The target is a T9SS type A sorting domain-containing protein from Flavobacteriaceae.

Target sequence: MFSVFPNPITSGKVYINTEFNVEKQIQVFDILGKQVMMQTLKGRELNVSSLRSGVYILKVMEDGKTATRKLIIN

Starting minibinder sequence: SEIAKIIEKVANEMLEKAKNIPELSKKDALKLIKFAHKKFKEAGLSKEEIEEGVAEAHFIFLDLYNKLMAQ

A model of the two together, with the target as the first chain:
Amino acid sequence: MFSVFPNPITSGKVYINTEFNVEKQIQVFDILGKQVMMQTLKGRELNVSSLRSGVYILKVMEDGKTATRKLIIN
Amino acid sequence: SEIAKIIEKVANEMLEKAKNIPELSKKDALKLIKFAHKKFKEAGLSKEEIEEGVAEAHFIFLDLYNKLMAQ
Repeated sequence: MFSVFPNPITSGKVYINTEFNVEKQIQVFDILGKQVMMQTLKGRELNVSSLRSGVYILKVMEDGKTATRKLIIN
Repeated sequence: SEIAKIIEKVANEMLEKAKNIPELSKKDALKLIKFAHKKFKEAGLSKEEIEEGVAEAHFIFLDLYNKLMAQ
């Protein structure tokens, strides 16, 4: 199970739920493919308040499995 | 898989639309993302499949576009 909530993001925080909910690698890219964030996330809450409003691509890797989502930051 | 084939097809269609744009802008990229969304919806993908598929198709498209422009 993989979910990202809320999307659109309105408060600078987004919650990422994964199948195992263990340590995960997070990458965020702008829509031209520039990496704008990379971190190891040990919980579910990702702080994106440093990113301007716009459309981004989220890539999540956990336990060798990768999932992607379009993120909308308002 | 069937969805993976659709994603690759849409990524190539995105490339065809952009191949003559010498310097891709964020406005151009957003239009291509909207195009991909429409194509996946027309193909009958679920909301969750579209959300992931658009992101995947966009990554494939960017890789192809950057390789094309590097020639």

All structures and binding effects here are computed rather than measured, reflecting how a prediction model judges the interface.

The first trial changes the binder's phenylalanine 59 to lysine, replacing a helix 3 ring that rests on the target's Phe29 and Ile57. Is this a gain or a loss for binding, in your view?

Seemingly a large loss, as predicted against the starting design, which remains the baseline. Lys59 still reaches Ile57 but leaves Phe29, probably because a charged side chain suits this hydrophobic patch poorly.

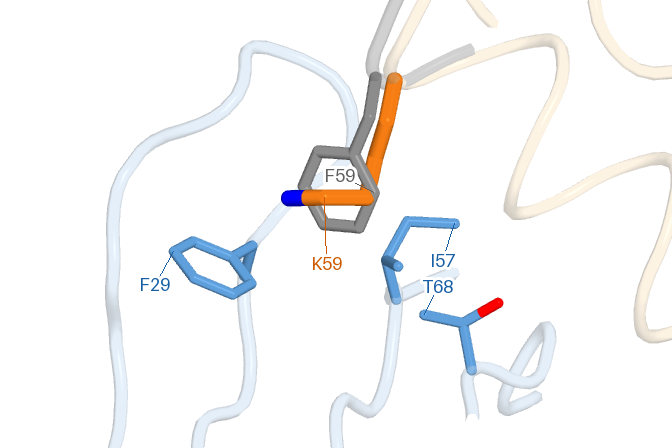
Phenylalanine 59 to lysine, with the old side chain gray, the new one orange, and target Phe29, Ile57 and Thr68 blue. Throughout, dashed lines are the polar contacts of just the one model drawn; only those that persist from model to model count as bonds in the text.

Next door, the binder's His58 donates or accepts a hydrogen bond at the backbone of target Ile31. Is the interaction likely to be reinforced by changing histidine 58 to aspartate?

No, it is predicted to be undermined. Asp58 only grazes target Ile31 and Ile57, and the missing hydrogen bond may explain the loss. Binder Lys26 also leaves Ile31 and sits near the like-charged target Arg52.

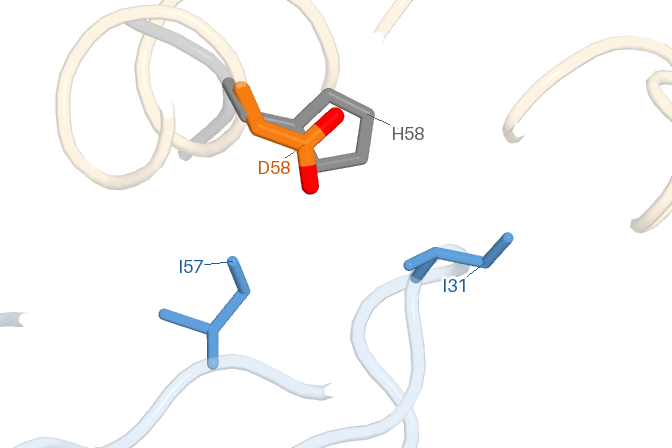
Histidine 58 to aspartate, beside target Ile31 and Ile57.

Glu52, in the binder's helix 3, forms a salt bridge with target Arg69. Is glutamate 52 to tyrosine a gain-of-affinity mutation?

No, it reduces predicted affinity. Tyr52 hardly meets target Thr68 and Arg69. Binder Glu56 gains a hydrogen bond to Thr68, apparently too little to replace the charge pair.

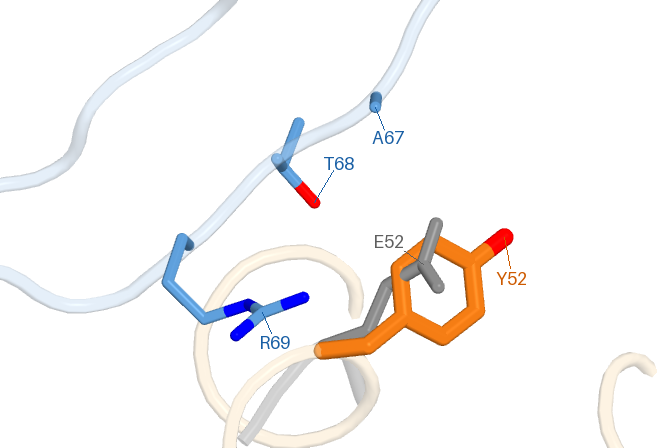
Glutamate 52 to tyrosine, beside target Ala67, Thr68 and Arg69.

Leu24, in a binder loop, lies against target Leu32. Can you tell me if changing leucine 24 to isoleucine compromises binding?

No, modelled binding is about the same, and the baseline stands. Ile24 keeps the contact, suggesting that the branching of the side chain matters little here.

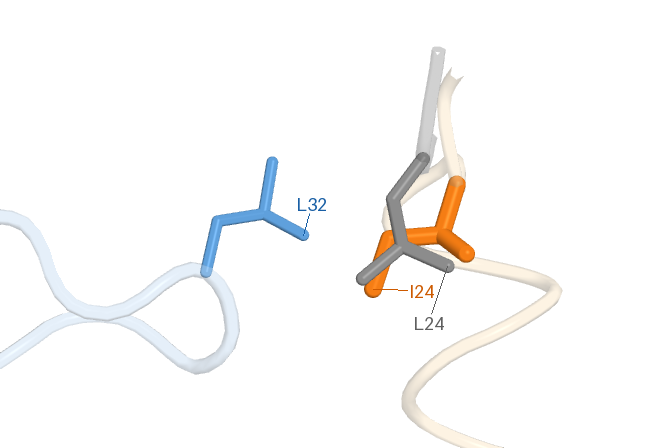
Leucine 24 to isoleucine, beside target Leu32.

The binder's Leu62 meets the same target Leu32 from helix 3. Would you call leucine 62 to phenylalanine a gain or a loss?

A predicted loss. Phe62 spreads over target Ile31, Leu32 and Gly33, and binder His58 settles against Ile31, but binder Leu24 loses Leu32. The ring may crowd this target loop, so touching more residues need not mean fitting better.

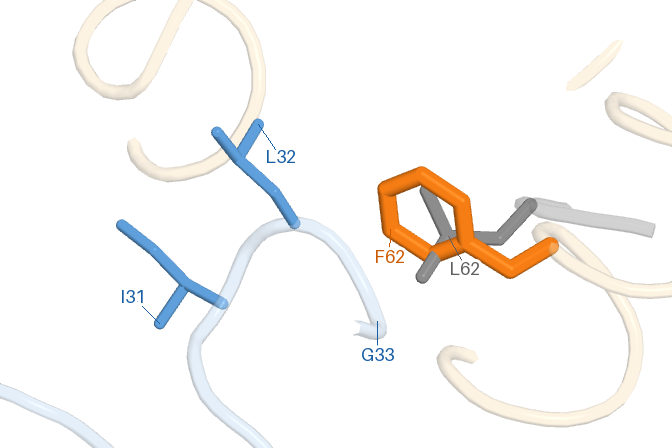
Leucine 62 to phenylalanine, beside target Ile31, Leu32 and Gly33.

Lys26, in the binder's helix 2, leans on target Ile31 and Leu32. Is changing lysine 26 to phenylalanine likely to reinforce the interaction?

No, the prediction leaves it much as it is. Phe26 keeps both contacts and adds target Asp30, while binder Glu51 gains a salt bridge with target Arg69. The contacts do not explain why these additions bring no benefit.

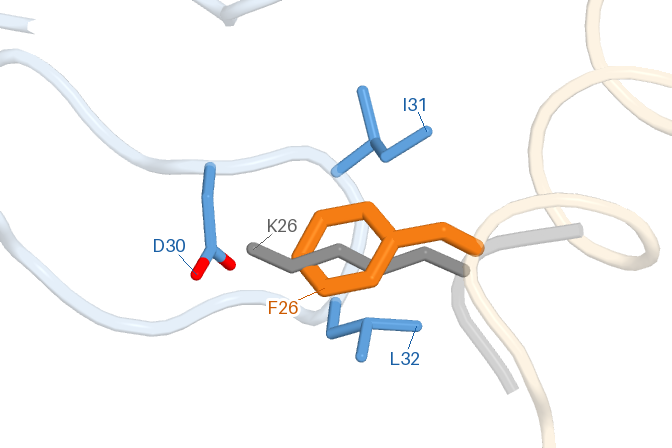
Lysine 26 to phenylalanine, beside target Asp30, Ile31 and Leu32.

Back in the binder's loop, where Leu24 touches target Leu32, is leucine 24 to methionine a gain-of-affinity mutation?

No, computed affinity is essentially unchanged. Met24 also meets Leu32, so hydrophobic side chains of about this size appear interchangeable here.

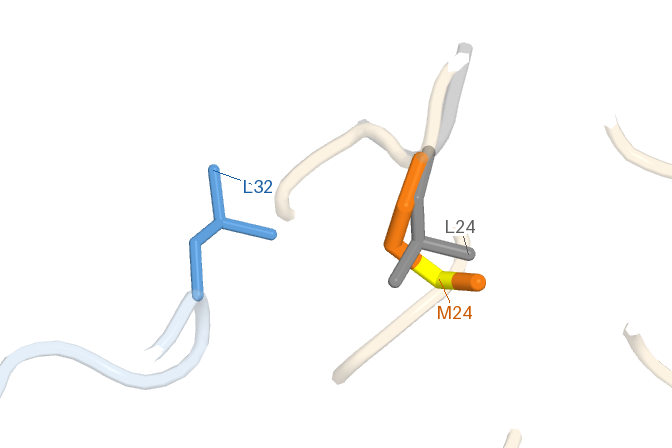
Leucine 24 to methionine, beside target Leu32.

Another trial changes the binder's lysine 26 to isoleucine, where the lysine lies along target Ile31 and Leu32. Does this compromise binding?

No, binding is predicted to hold steady. Ile26 retains both contacts, and binder Glu51 again pairs with target Arg69. Lysine's hydrocarbon stem probably already supplies the packing that isoleucine offers.

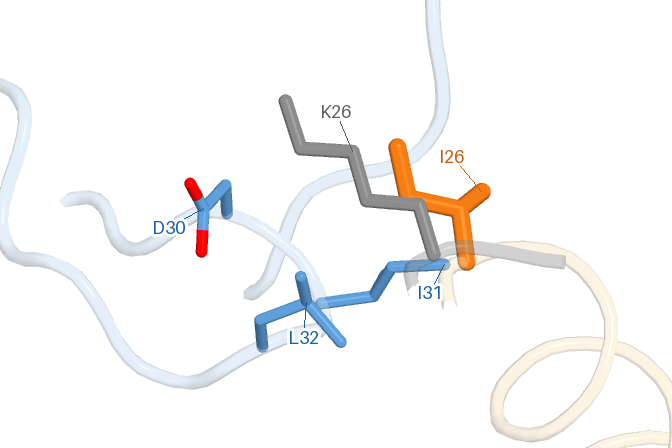
Lysine 26 to isoleucine, beside target Asp30, Ile31 and Leu32.

At that same contact with target Ile31 and Leu32, is changing the binder's lysine 26 to methionine a gain or a loss?

Seemingly neither; the prediction is a wash. Met26 touches both residues, and binder His58 adds packing against Ile31. Extra hydrophobicity at position 26 appears to offer little, and the starting design is still the baseline.

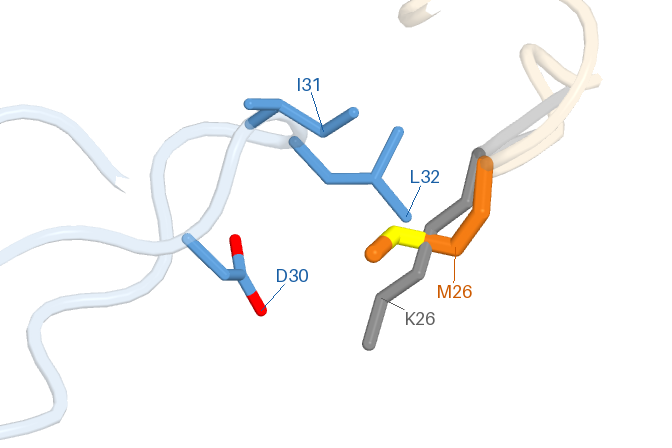
Lysine 26 to methionine, beside target Asp30, Ile31 and Leu32.

The binder's Phe59 covers Phe29 and Ile57 on the target's strands. Is the interaction likely to be reinforced by changing phenylalanine 59 to histidine?

No, it is expected to weaken. His59 keeps Phe29 but loses Ile57. A smaller, more polar ring presumably covers the hydrophobic patch less well.

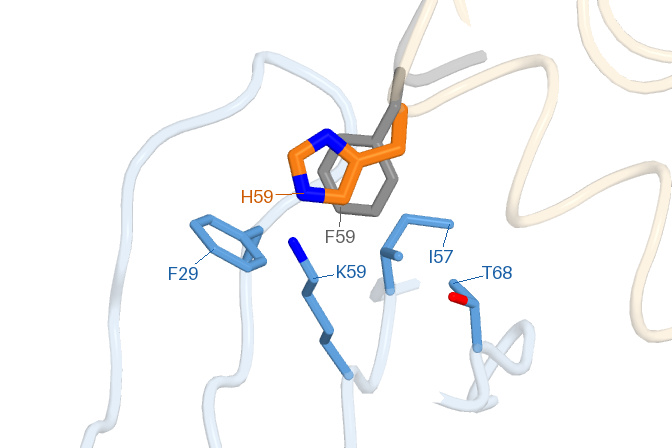
Phenylalanine 59 to histidine, beside target Phe29, Ile57, Lys59 and Thr68.

Phe40, in the binder's helix 2, makes no lasting contact with the target. Is phenylalanine 40 to leucine a gain-of-affinity mutation?

Yes, predicted affinity improves, and this design becomes the baseline. Leu40 makes no lasting contact either, but binder Glu51 now rests against target Arg69 and forms a salt bridge with it. The smaller residue may let the helices settle differently. The bridge alone is a doubtful explanation, since it also appears in neutral trials at position 26.

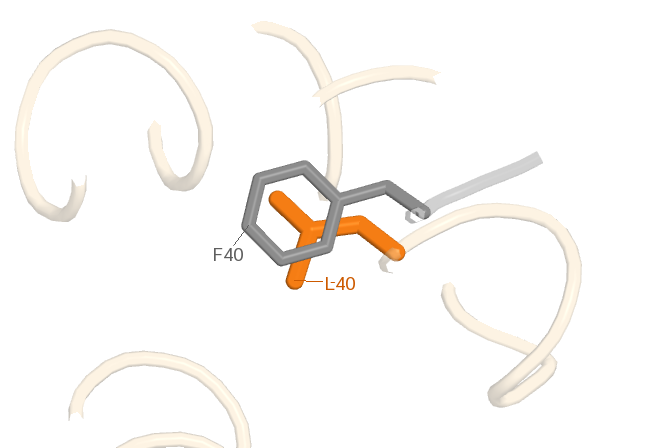
Phenylalanine 40 to leucine, with no target residue near enough to draw.

The binder's Asn66, late in helix 3, also lacks a regular partner on the target. Can you tell me if changing asparagine 66 to phenylalanine compromises binding?

No, modelled binding stays level with the new baseline, and the mutation is not kept. Phe66 merely brushes target Leu32, probably too lightly to matter.

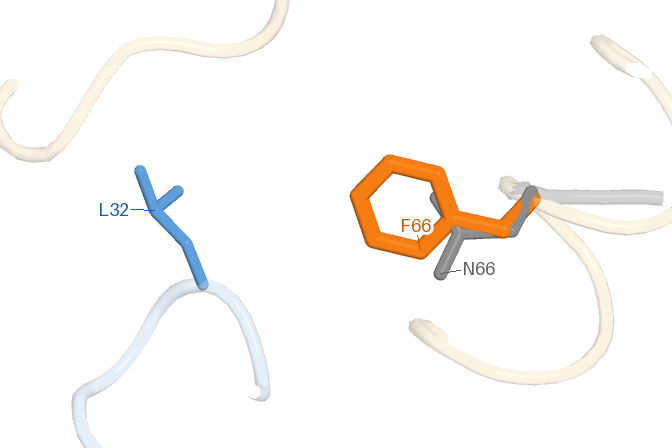
Asparagine 66 to phenylalanine, beside target Leu32.

With the binder's Leu62 resting on target Leu32, would you expect a gain or a loss from leucine 62 to glutamine?

A large loss is predicted. Gln62 still meets Leu32 and binder His58 adds packing against target Ile31, but binder Glu51 loses its salt bridge to target Arg69. Placing a polar amide against a hydrophobic side chain is likely costly, even when the contact survives.

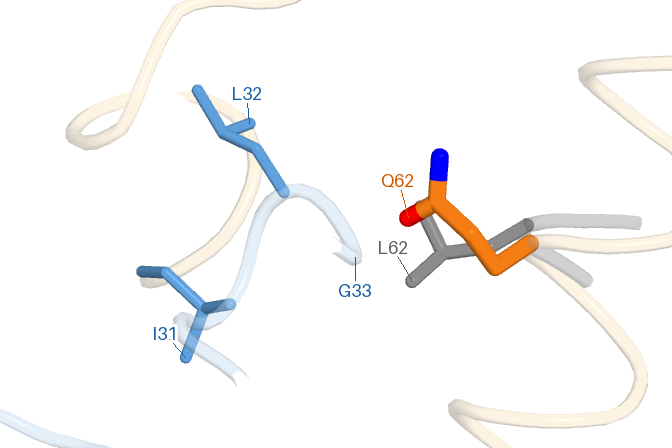
Leucine 62 to glutamine, beside target Ile31, Leu32 and Gly33.

The mutation of leucine 62 to phenylalanine returns at the contact with target Leu32, now in a binder carrying Leu40. Is it likely to reinforce the interaction?

No, the modelled interaction is severely undermined. Phe62 keeps Leu32, and binder Phe59 reaches target Lys59. However, the binder's Leu24, Leu30 and Glu51 lose their packing against the target's Leu32, Val55 and Arg69, respectively. Such scattered losses suggest that the bulky ring shifts how the whole binder sits.

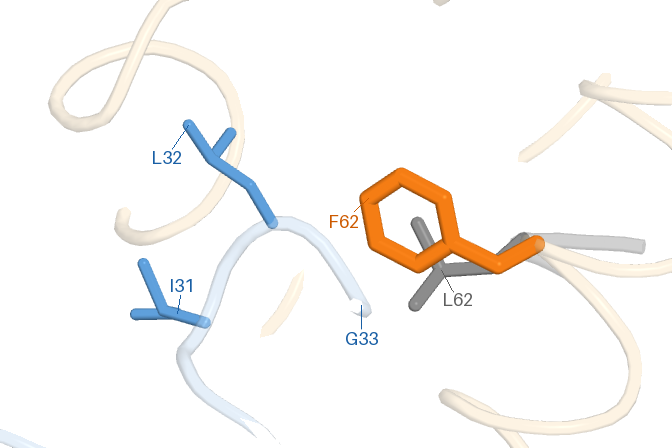
Leucine 62 to phenylalanine, near target Ile31, Leu32 and Gly33.

Ile33, in the binder's helix 2, touches target Ile31. Is isoleucine 33 to methionine a gain-of-affinity mutation?

Yes, computed affinity improves, and Met33 joins Leu40 in the baseline. It keeps Ile31 and extends to target Ile57 and Lys70, so the longer, unbranched chain probably fills space that isoleucine cannot reach. Binder His58 and Phe59 add packing against target Ile31 and Lys59, respectively, while binder Ala55 loses Ile57.

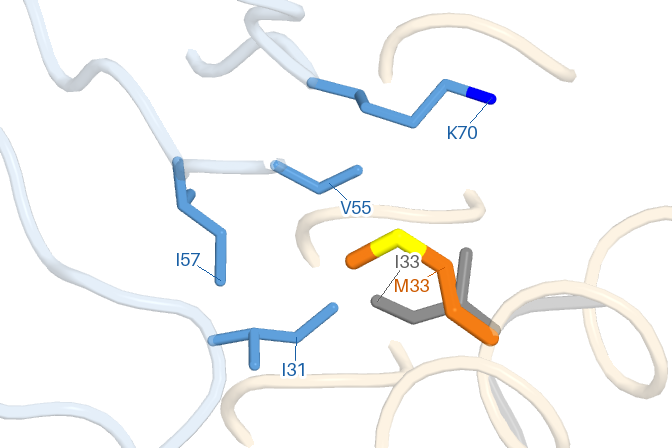
Isoleucine 33 to methionine, beside target Ile31, Val55, Ile57 and Lys70.

The binder's His58 now nestles against target Ile31 and Ile57 while hydrogen-bonding to the Ile31 backbone. Does changing histidine 58 to isoleucine compromise binding?

Yes, predicted binding is badly compromised. Ile58 retains only Ile57. Binder Leu30 loses Ile31 and binder Met33 loses Ile57, although binder Glu48 gains a salt bridge with target Arg69. As with aspartate, the backbone hydrogen bond disappears, which suggests that it helps hold the binder in position.

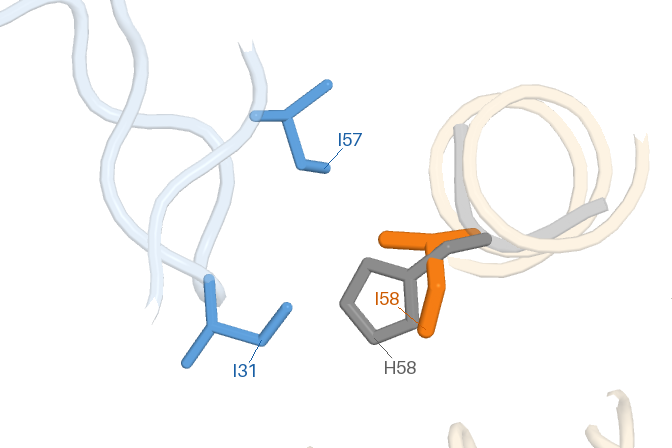
Histidine 58 to isoleucine, beside target Ile31 and Ile57.

In this baseline, the binder's Phe59 contacts target Phe29, Ile57, Lys59 and Thr68. Is phenylalanine 59 to methionine a gain or a loss, in your view?

A predicted gain, and Met59 is carried into the baseline. It touches only Phe29 and Ile57, while binder Glu52 gains a hydrogen bond to the backbone of target Thr68. Unlike lysine or histidine, methionine is nonpolar and keeps both hydrophobic partners, and its flexibility may let helix 3 sit more comfortably.

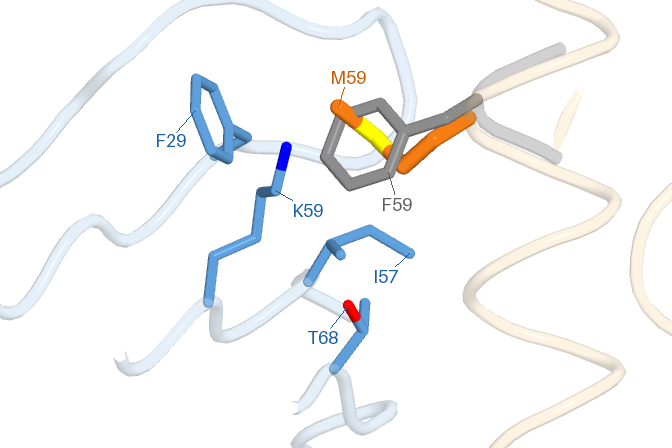
Phenylalanine 59 to methionine, beside target Phe29, Ile57, Lys59 and Thr68.

With both new methionines in place, the binder's Leu62 still lies on target Leu32. Is leucine 62 to phenylalanine likely to reinforce the interaction in this setting?

No, it is again predicted to undermine it. Phe62 touches target Leu32 and Gly33, but binder Leu24 loses Leu32. That loss accompanies this mutation in every background tried, which supports crowding as the cause.

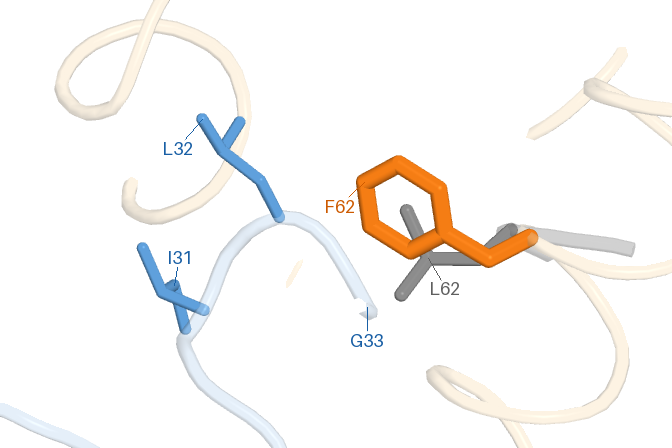
Leucine 62 to phenylalanine, shown with target Ile31, Leu32 and Gly33.

Ser25, in the binder's loop, only skims target Leu32. Is serine 25 to isoleucine a gain-of-affinity mutation?

No, expected affinity is about the same, so the baseline keeps serine. Ile25 makes equally faint contact and seems poorly placed to use its larger hydrophobic surface.

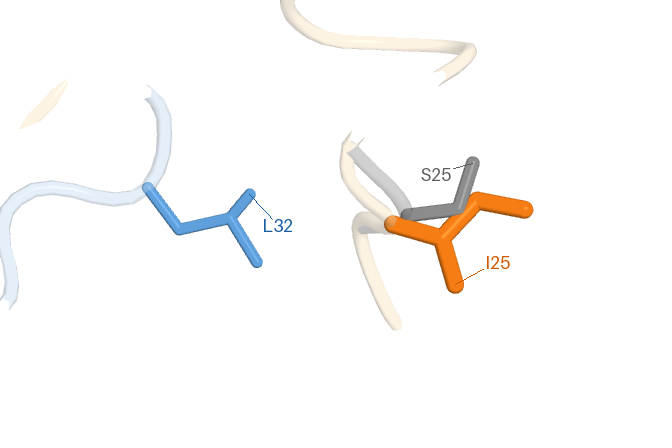
Serine 25 to isoleucine, beside target Leu32.

The best design overall combines phenylalanine 40 to leucine, isoleucine 33 to methionine and phenylalanine 59 to methionine. It is predicted to bind far better than the starting design, and its interface is modelled with confidence.

Final sequence: SEIAKIIEKVANEMLEKAKNIPELSKKDALKLMKFAHKKLKEAGLSKEEIEEGVAEAHMIFLDLYNKLMAQ

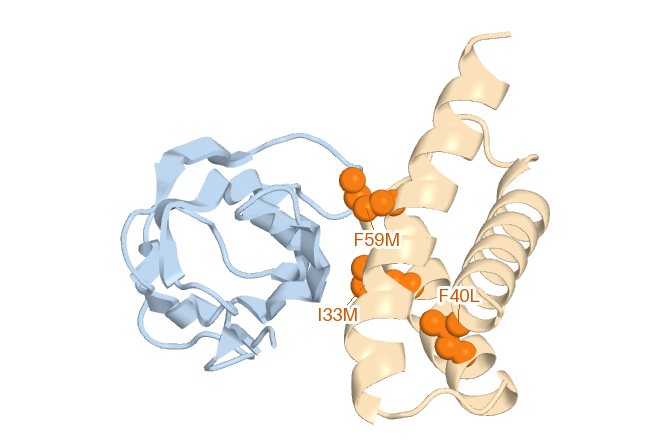
The final complex, with the target pale blue, the binder pale orange and the mutated side chains as orange spheres.

The predictions favor a binder that surrounds the target's Ile31 and Leu32 loop with well-fitted hydrophobic groups. The binder's Leu24, Lys26 and Leu62 meet Leu32, while its Lys26, Ala29, Leu30 and Met33 meet Ile31. Position 62 does best with leucine. Position 24 accepts similar hydrophobic residues, and position 26 tolerates hydrophobic replacements without gain, though its lysine pairs with target Asp30 in the final model.

Over the target's strands, the predictions favor flexible, nonpolar side chains: binder Met33 reaches Val55 and Lys70 in the final design, and binder Met59 covers Phe29 and Ile57. The binder's small Ala55 lies against target Ile57, Thr68 and Arg69. Polar anchoring comes from binder His58, bonded to the target's Ile31 backbone, and binder Glu52, paired with target Arg69 and bonded to the Thr68 backbone. Away from the interface, leucine at binder position 40 appears to help indirectly.

The binder changes that the predictions disfavor are polar or charged residues at 59, a polar amide or bulky ring at 62, and replacements that give up the hydrogen bond at 58 or the salt bridge at 52. Adding hydrophobic bulk at the fringe, at 25 or 66, brings no predicted benefit.